# Substitutions in a minibinder against a bacterial CoA binding protein

Our target is a bacterial CoA binding protein: MTTIAIAFDEAAWIDWTLDRPRRIAVVGLSNREDRDSYKASLYLHESGYEIVPVNPGYSSVMGLKCYPSLHDVPGAVDIVNLFQRPDRVPASVEAAIVLQPKLIWMQLDIVHKQAADQARKAGIGVVMDRCIKIEHQKKLAN

We start from this 64-residue minibinder: NKVYSKEELNIILEYIRSLFEYAPPSETFEIVQELRKIYGDDAIDYVLDYVEDGGDEIELDFNQ

The predicted pose of the binder on its target:
């Protein structure tokens, strides 16, 4: 029921993300192994998450097929994870709303309050300014 | 042995940023593939890292 998703706050969305593997479309995923987007996505992939790279600059990332846009991603995703500068976030949120994920997660140092409000009005959870890898590691340490 | 100045790389970067922002993604993909033929994959991968990197400019020359 969508009513439960509306009741979630940021901490609950973080717990939901971490309690079991999810299918995550990662927008702005770099093909360079030393970049945070690659490191975080590889960490989650190795932890059992299904990673779907989205970046019009690449045909593949991490040995996985990379799609030019969210509209090109086959099937449903649980989470749209954004590694984009804040001025690019509104367009990606508009595309994500069409895809209807449960959650949009803007990575560390990525904040866009207006786009987050748009997503929430469409019934989609939002986490901002957090790194999924860091949160996953914190949970395991406890 | 390709060498590109940070000035040259930032021109390419601004072009790619405009594509990501205003062009259809499939057209962006095709144009980036043509840029790879001209400048090489390593230089273009280097530039691509800045597209989403907080709006930063490239501060270092590229030597392949």
């Amino acid at each position: 029921m969508t009513t439960i998703a509306i009741a979630f706050d940021e901490a609950a969305w973080i717990d939901w993300t971490l309690d079991r593997p999810r299918r995550i479309a990662v927008v702005g995923l770099s093909n360079r192994e030393d970049r945070d987007s690659y490191k975080a996505s590889l960490y989650l992939h190795e932890s059992g998450y299904e990673i779907v790279p989205v970046n019009p600059g690449y045909s593949s990332v991490m040995g996985l097929k990379c799609y030019p846009s969210l509209h090109d991603v086959p099937g449903a995703v649980d989470i749209v994870n954004l590694f984009q500068r804040p001025d690019r976030v509104p367009a990606s949120v508009e595309a994500a709303i069409v895809l209807q994920p449960k959650l949009i997660w803007m990575q560390l140092d990525i904040v866009h309050k207006q786009a987050a409000d748009q997503a929430r009005k469409a019934g989609i959870g939002v986490v901002m300014d957090r790194c999924i890898k860091i949160e996953h590691q914190k949970k395991l340490a406890n | 042995n390709k060498v590109y100045s940070k000035e040259e790389l930032n021109i390419i970067l601004e072009y790619i940023r405009s594509l990501f922002e205003y062009a259809p993604p499939s057209e962006t993909f095709e144009i980036v593939q043509e840029l790879r033929k001209i400048y090489g994959d390593d230089a273009i991968d280097y530039v691509l890292d800045y597209v989403e990197d907080g709006g930063d400019e490239i501060e270092l020359d590229f030597n392949q």

The site is mostly loops. The target's Pro56, Gly57, Tyr58 and Ser59 face the binder's second helix, with target Pro68 and Ser69 nearby. Target Arg32, Arg35, Arg85 and Arg88 lie toward the binder's first and third helices.

All the structures and binding effects we discuss come from computer prediction, not laboratory measurement. Each trial modifies the best design so far, which we call the parent.

## Trial 1: Arg17Thr, Glu21Met, Arg36Leu, Leu48Lys

With these substitutions, predicted affinity is far lower, and the binder cannot be placed reliably. Leucine cannot keep Arg36's hydrogen bond to the backbone of target Gly57, and lysine brings charge where Leu48 rested against target Gly57 and Tyr58. Either could contribute.

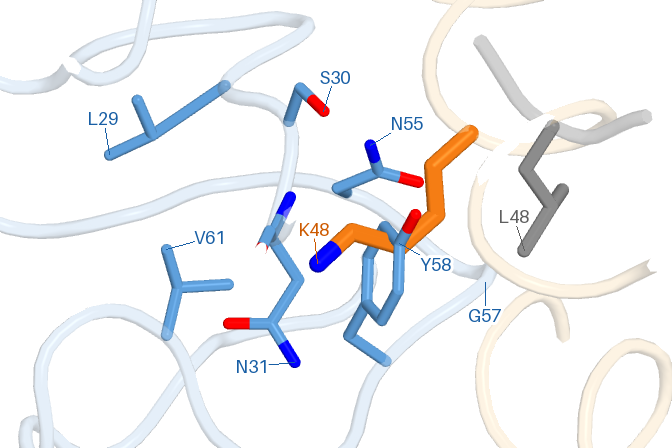
Leu48Lys, laid onto the parent's pose near target Gly57 and Tyr58, with the old side chain gray, the new one orange and target residues blue. Each close-up shows one of several predicted models, with close polar atoms joined by dashes; the text follows the consensus of the predictions, so the two can differ.

## Trial 2: Leu48Gln, Asp49Tyr, Glu52Gln, Asp53Gly

Predicted affinity falls far below the parent's, and the binding mode is uncertain. The binder's Asp49, Glu52 and Asp53 formed salt bridges with target Arg32, Arg88 and Arg35, respectively. Removing those charges together plausibly hurts, though Leu48 changes too.

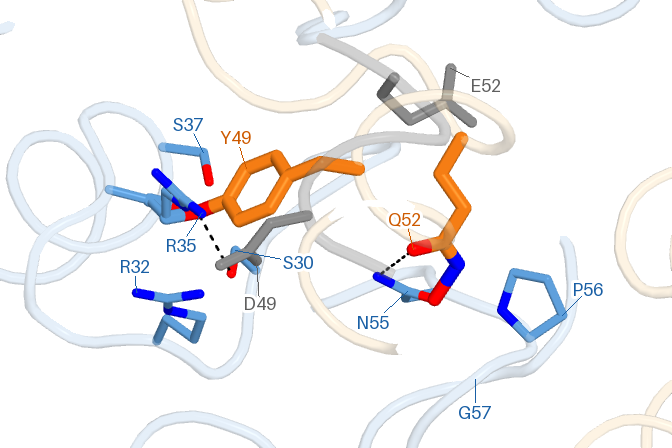
Asp49Tyr and Glu52Gln, with target Ser30, Arg32 and Arg35.

## Trial 3: Asp49Gln, Glu52Arg

This pair gives much lower predicted affinity and no dependable complex. One acid becomes neutral and the other positive, which probably suits the target's arginines poorly.

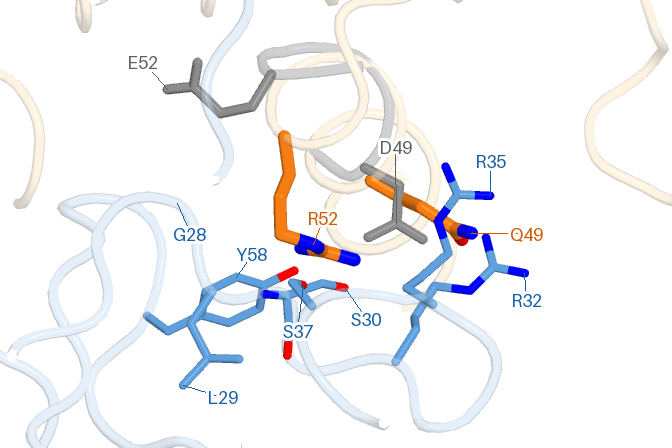
Glu52Arg and Asp49Gln, laid onto the parent's pose near target Ser30, Arg32 and Arg35.

## Trial 4: Ser26Tyr, Thr28Ser, Val32Ala, Asp49Glu

Predicted affinity is far lower, with the binder's placement unresolved. Its Thr28 and Val32 lay against target Pro56 and Gly57, and both shrink. Position 49 keeps its charge but lengthens. We cannot separate these effects.

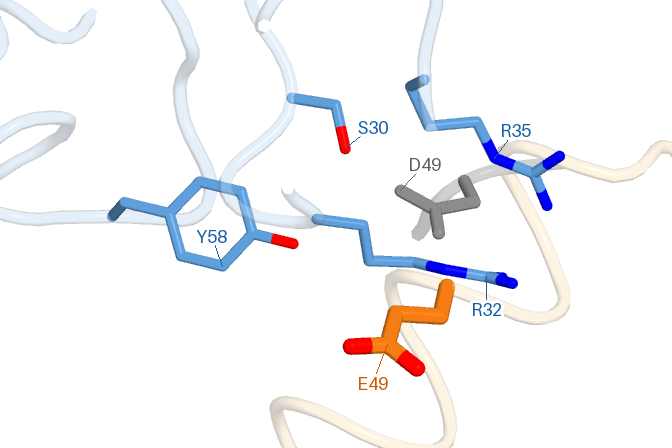
Asp49Glu, with target Ser30, Arg32, Arg35 and Tyr58.

## Trial 5: Phe20Glu, Pro25Leu, Asp45Leu, Leu48Val

The result is much lower predicted affinity, without a trustworthy structure. The binder's Phe20 covered target Pro56 and Arg88, and its Pro25 met target Pro68 and Ser69. Swapping these rings and shortening Leu48 may spoil the fit in several places.

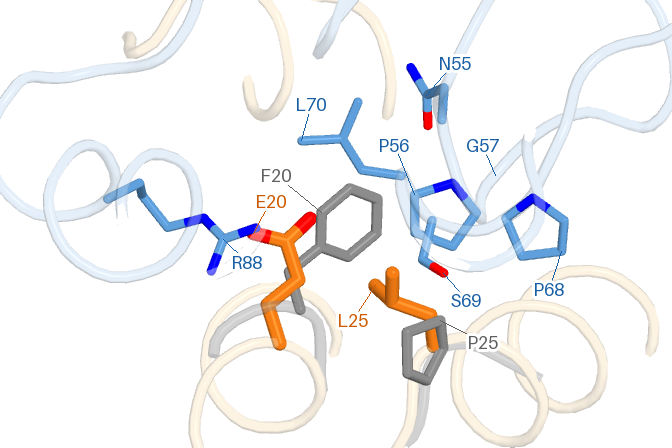
Pro25Leu and Phe20Glu, laid onto the parent's pose near target Pro56, Pro68, Ser69 and Arg88.

## Trial 6: Thr28Pro

On its own, this substitution leaves predicted affinity far lower and the pose in doubt. The binder's Thr28 touches target Pro56 from within the second helix. Proline lacks a backbone amide hydrogen, so it may distort that helix.

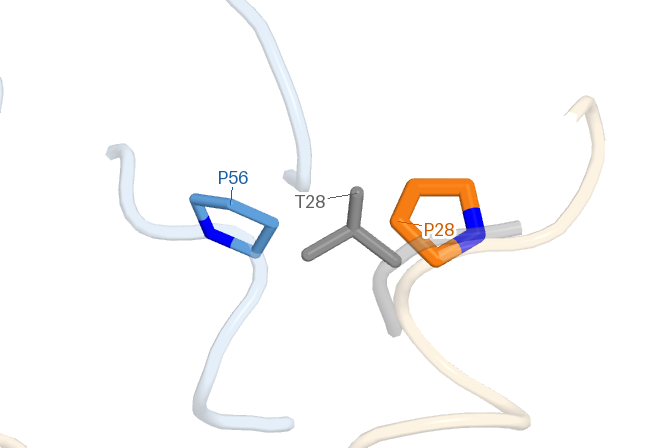
Thr28Pro, laid onto the parent's pose beside target Pro56.

## Trial 7: Glu52Phe

Predicted affinity is lower, and no reliable pose emerges. The binder's Glu52 had a salt bridge to target Arg88 and a backbone hydrogen bond to target Arg85. Phenylalanine removes the charge, but its rigid bulk could equally be the trouble.

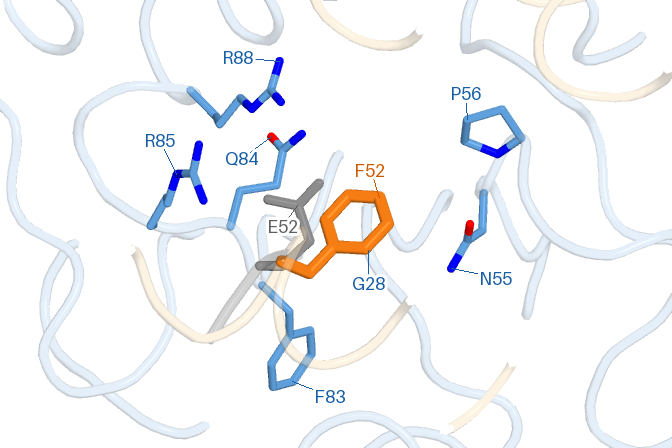
Glu52Phe, with target Gly28, Arg85 and Arg88.

## Trial 8: Pro25Ile, Ser26Glu

Here predicted affinity is far lower, and the complex is unsettled. Branched isoleucine may fit target Pro68 and Ser69 less well than proline did. Meanwhile, the binder's Ser26, which only grazed target Pro68, becomes larger and negative.

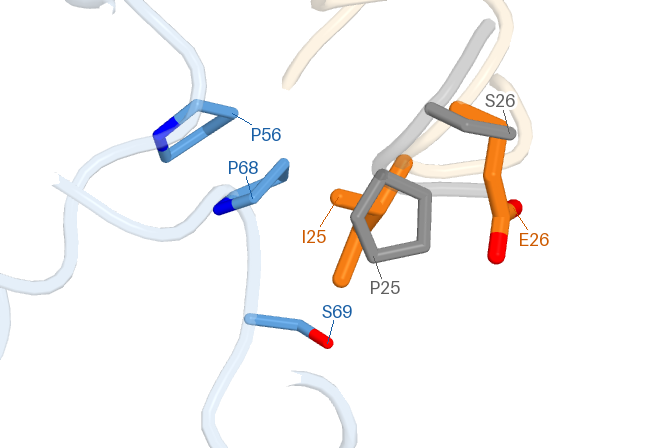
Pro25Ile and Ser26Glu, with target Pro56, Pro68 and Ser69.

## Trial 9: Pro25Tyr, Asp49Thr

This variant has lower predicted affinity and an uncertain placement. Tyrosine is much larger than the proline beside target Pro68, and threonine cannot form a salt bridge with target Arg32. Either might be responsible.

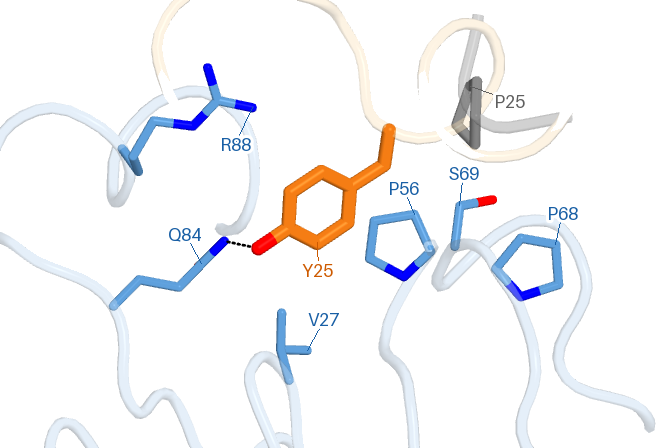
Pro25Tyr, with target Pro56, Pro68 and Ser69.

## Trial 10: Phe20Tyr, Glu21Asp

Predicted affinity is higher, and this design becomes the parent. The binder's Tyr20 keeps the ring's contacts with target Pro56 and Arg88, adding hydrogen bonds to target Asn55 and the Gly57 backbone. Its Asp21 forms a salt bridge with target Arg88, where Glu21 had no stable partner. Both look helpful, but they arrive together.

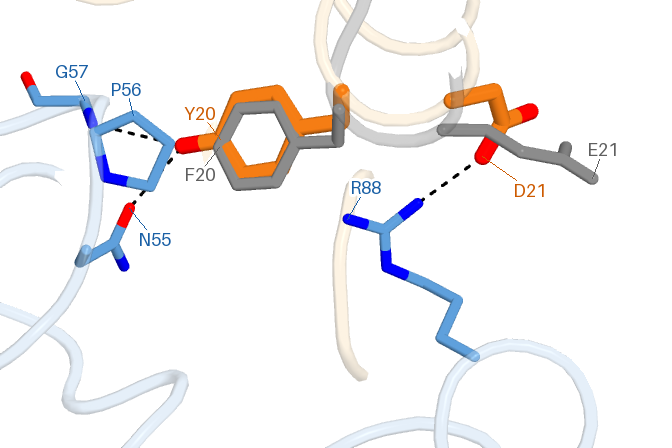
Phe20Tyr and Glu21Asp, with target Asn55, Pro56, Gly57 and Arg88.

## Trial 11: Pro25Gln

Glutamine gives lower predicted affinity than the new parent has. It retains target Ser69 but trades target Pro68 for Pro56, and the binder's Phe29 loses touch with target Tyr58. Compact proline seems to seat this helix better.

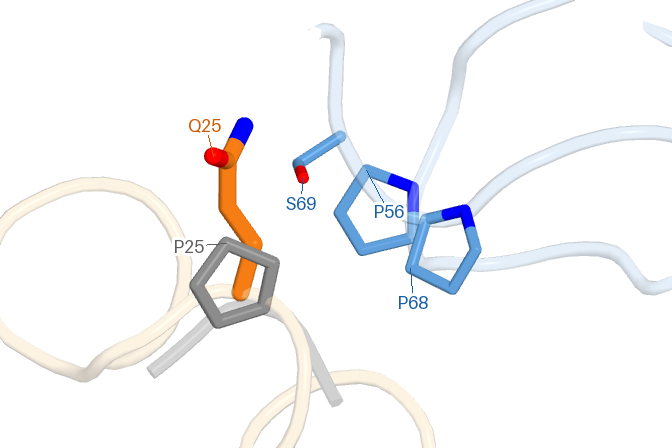
Pro25Gln, with target Pro56, Pro68 and Ser69.

## Trial 12: Tyr46Trp, Glu52Leu

Predicted affinity is about the same, so we keep the parent. Either ring at binder position 46 only brushes target Arg32. Leu52 meets target Gly28 in place of the bonds to target Arg85 and Arg88, and the binder's Tyr20 also loses contact with that Arg88.

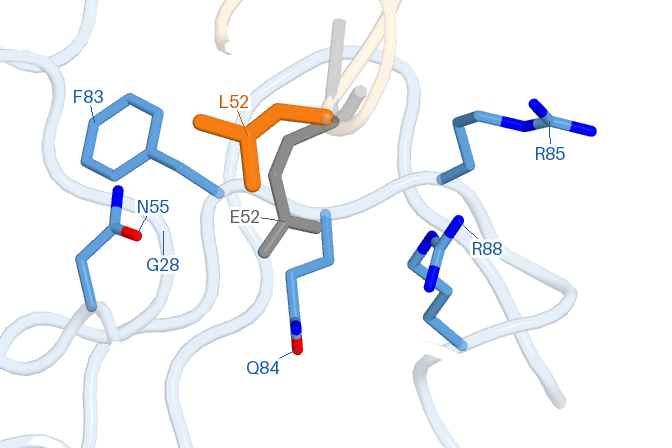
Glu52Leu, with target Gly28, Arg85 and Arg88.

## Trial 13: Glu52Gln

We see essentially unchanged predicted affinity, and the parent stays. Glutamine likewise exchanges the bonds to target Arg85 and Arg88 for contact with target Gly28. The charge at binder position 52 appears dispensable here, perhaps because Asp21 now pairs with target Arg88.

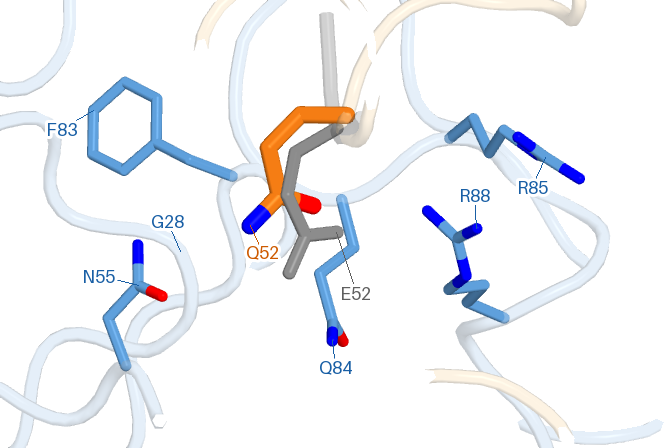
Glu52Gln, with target Gly28, Arg85 and Arg88.

## Trial 14: Asp21Glu, Val32Ser, Gln33Asn, Leu48Tyr

Together these make predicted affinity far lower and the pose unreliable. The binder's Val32 and Leu48 both sat against target Gly57, where a small polar serine and a bulky tyrosine may fit badly. The acid facing target Arg88 also lengthens.

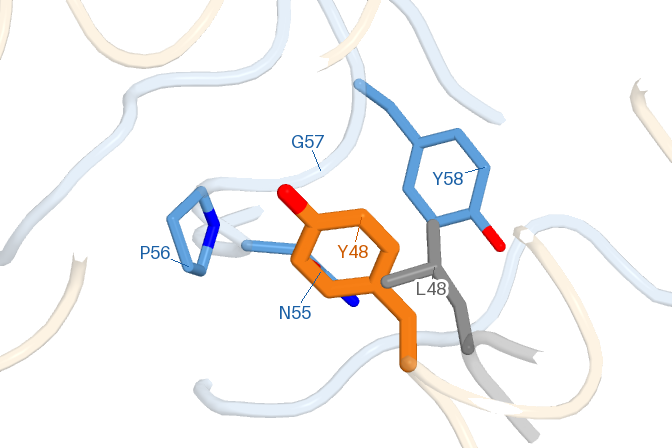
Leu48Tyr, with target Asn55, Pro56, Gly57 and Tyr58.

## Trial 15: Arg17Glu, Arg36Phe, Asp45Asn, Glu52Asp

Predicted affinity is much lower, with no clear binding mode. Reversing the binder's Arg17 should relieve repulsion from target Arg85, but phenylalanine cannot reproduce Arg36's hydrogen bond to target Gly57. That loss is one candidate among several.

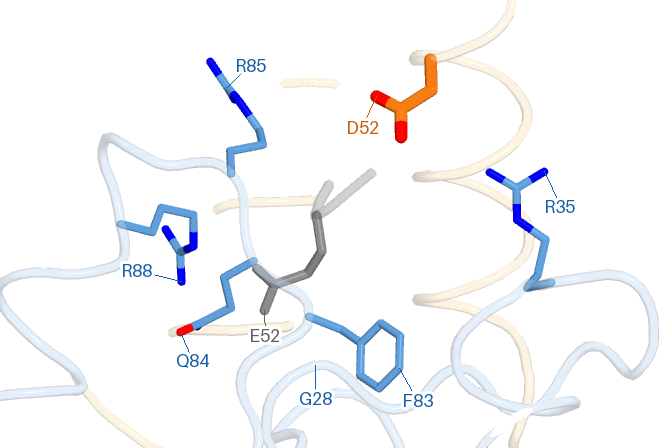
Glu52Asp, laid onto the parent's pose near target Gly28, Arg85 and Arg88.

## Trial 16: Val32Ala

With alanine, predicted affinity is lower. Valine rested on target Gly57, whereas alanine scarcely reaches target Pro56 and Gly57. Glycine has no side chain, so the binder probably must supply the bulk. A new salt bridge from binder Asp21 to target Arg85 does not compensate.

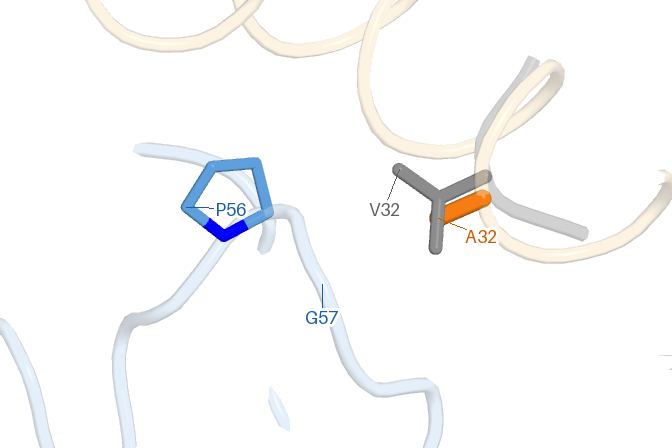
Val32Ala, with target Pro56 and Gly57.

## Trial 17: Phe29His

This substitution yields higher predicted affinity, and we carry it forward. Phenylalanine lay against target Pro56, Tyr58 and Ser59. Histidine keeps the Ser59 contact and hydrogen-bonds to the Pro56 backbone, while the binder's Gln33 gains a bond to the target's Gly57 backbone. A polar ring seems to suit a loop with exposed backbone groups.

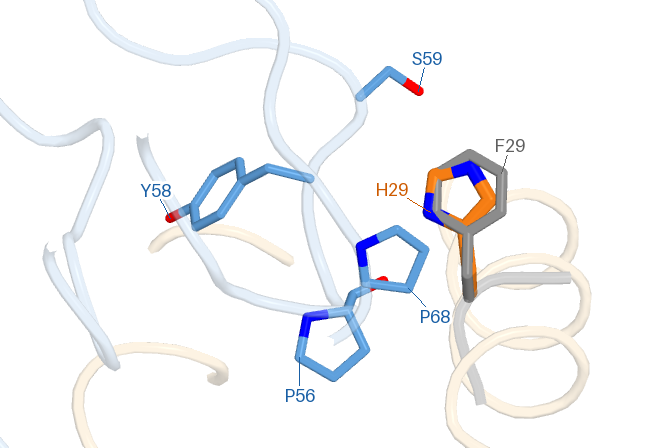
Phe29His, with target Pro56, Tyr58, Ser59 and Pro68.

## Trial 18: Tyr20Phe, Ser26Lys, Tyr46Phe, Gly55Phe

Predicted affinity is higher, making this the parent. The binder's Lys26 lies against target Pro68 and forms a salt bridge with target Asp72. Binder His29 gains contact with target Pro56 and Pro68, and binder Gln33 bonds to target Ser59.

There are losses too: Phe20 gives up tyrosine's hydrogen bonds, and binder Asp49 loses its bond to target Ser30. The binder's Phe46 only skims target Arg32, and its Phe55 has no steady partner. Lys26 is an attractive explanation, but it is never tested alone.

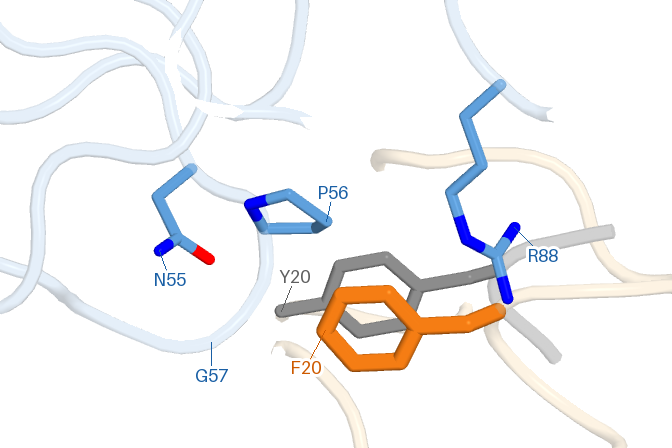
Tyr20Phe, with target Asn55, Pro56, Gly57 and Arg88.

## Trial 19: Asp49Asn

Asparagine makes predicted affinity far lower. The binder's Asp49 formed salt bridges with target Arg32 and Arg35, while Asn49 merely touches the former. Binder Glu52 gains hydrogen bonds to target Ser30 and Tyr58, but other contacts disappear, including binder Gln33's bond to target Ser59. Since the shape hardly changes, charge is the likely cause.

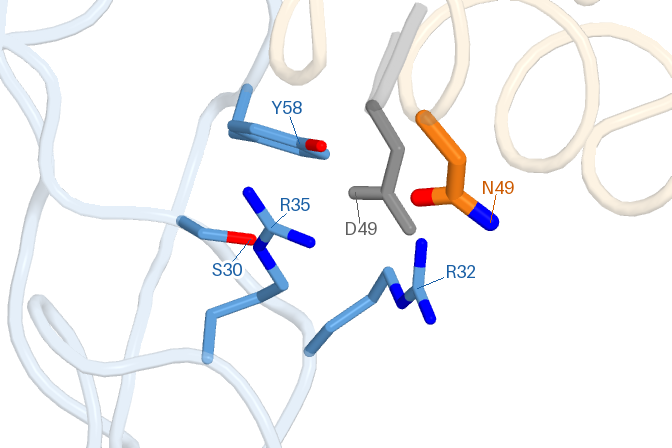
Asp49Asn, with target Ser30, Arg32, Arg35 and Tyr58.

## The final design

The best design overall comes from trial 18: NKVYSKEELNIILEYIRSLFDYAPPKETHEIVQELRKIYGDDAIDFVLDYVEDGFDEIELDFNQ

It differs from the start by Glu21Asp, Ser26Lys, Phe29His, Tyr46Phe and Gly55Phe. Its predicted affinity is far higher, and its interface is modelled with confidence.

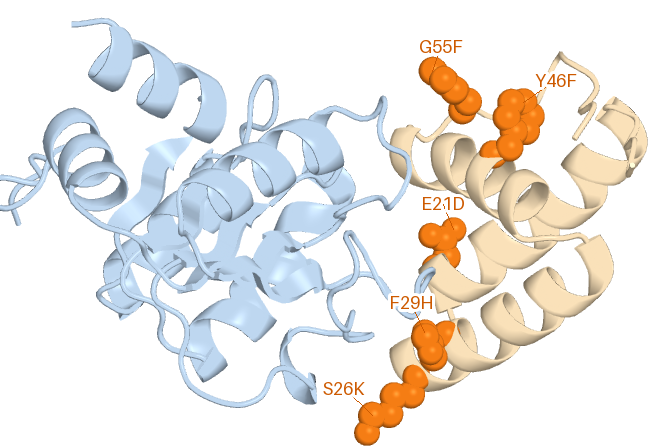
The final complex, with the target pale blue, the binder pale orange and side chains that differ from the start as orange spheres.

## What this target wants from a binder

The predictions favor a close fit around the target's Pro56 to Ser59 loop. On the binder, that means an aromatic ring at 20, threonine at 28, and enough nonpolar bulk at 32 and 48, as valine and leucine provide. His29, Gln33 and Arg36 supply hydrogen bonds to the loop's backbone, and compact Pro25 meets target Pro68 and Ser69.

Around that center, the predictions favor complementary charges, most clearly binder Asp49 between target Arg32 and Arg35. Binder Asp53 also pairs with target Arg35, Asp21 with target Arg88, and Lys26 with target Asp72, though none is tested in isolation. With Asp21 present, position 52 tolerates glutamine or leucine.

They disfavor neutralizing binder position 49, shrinking 32, replacing Pro25, and putting proline at 28 or phenylalanine at 52. Whether any of these designs really binds remains a question for experiment.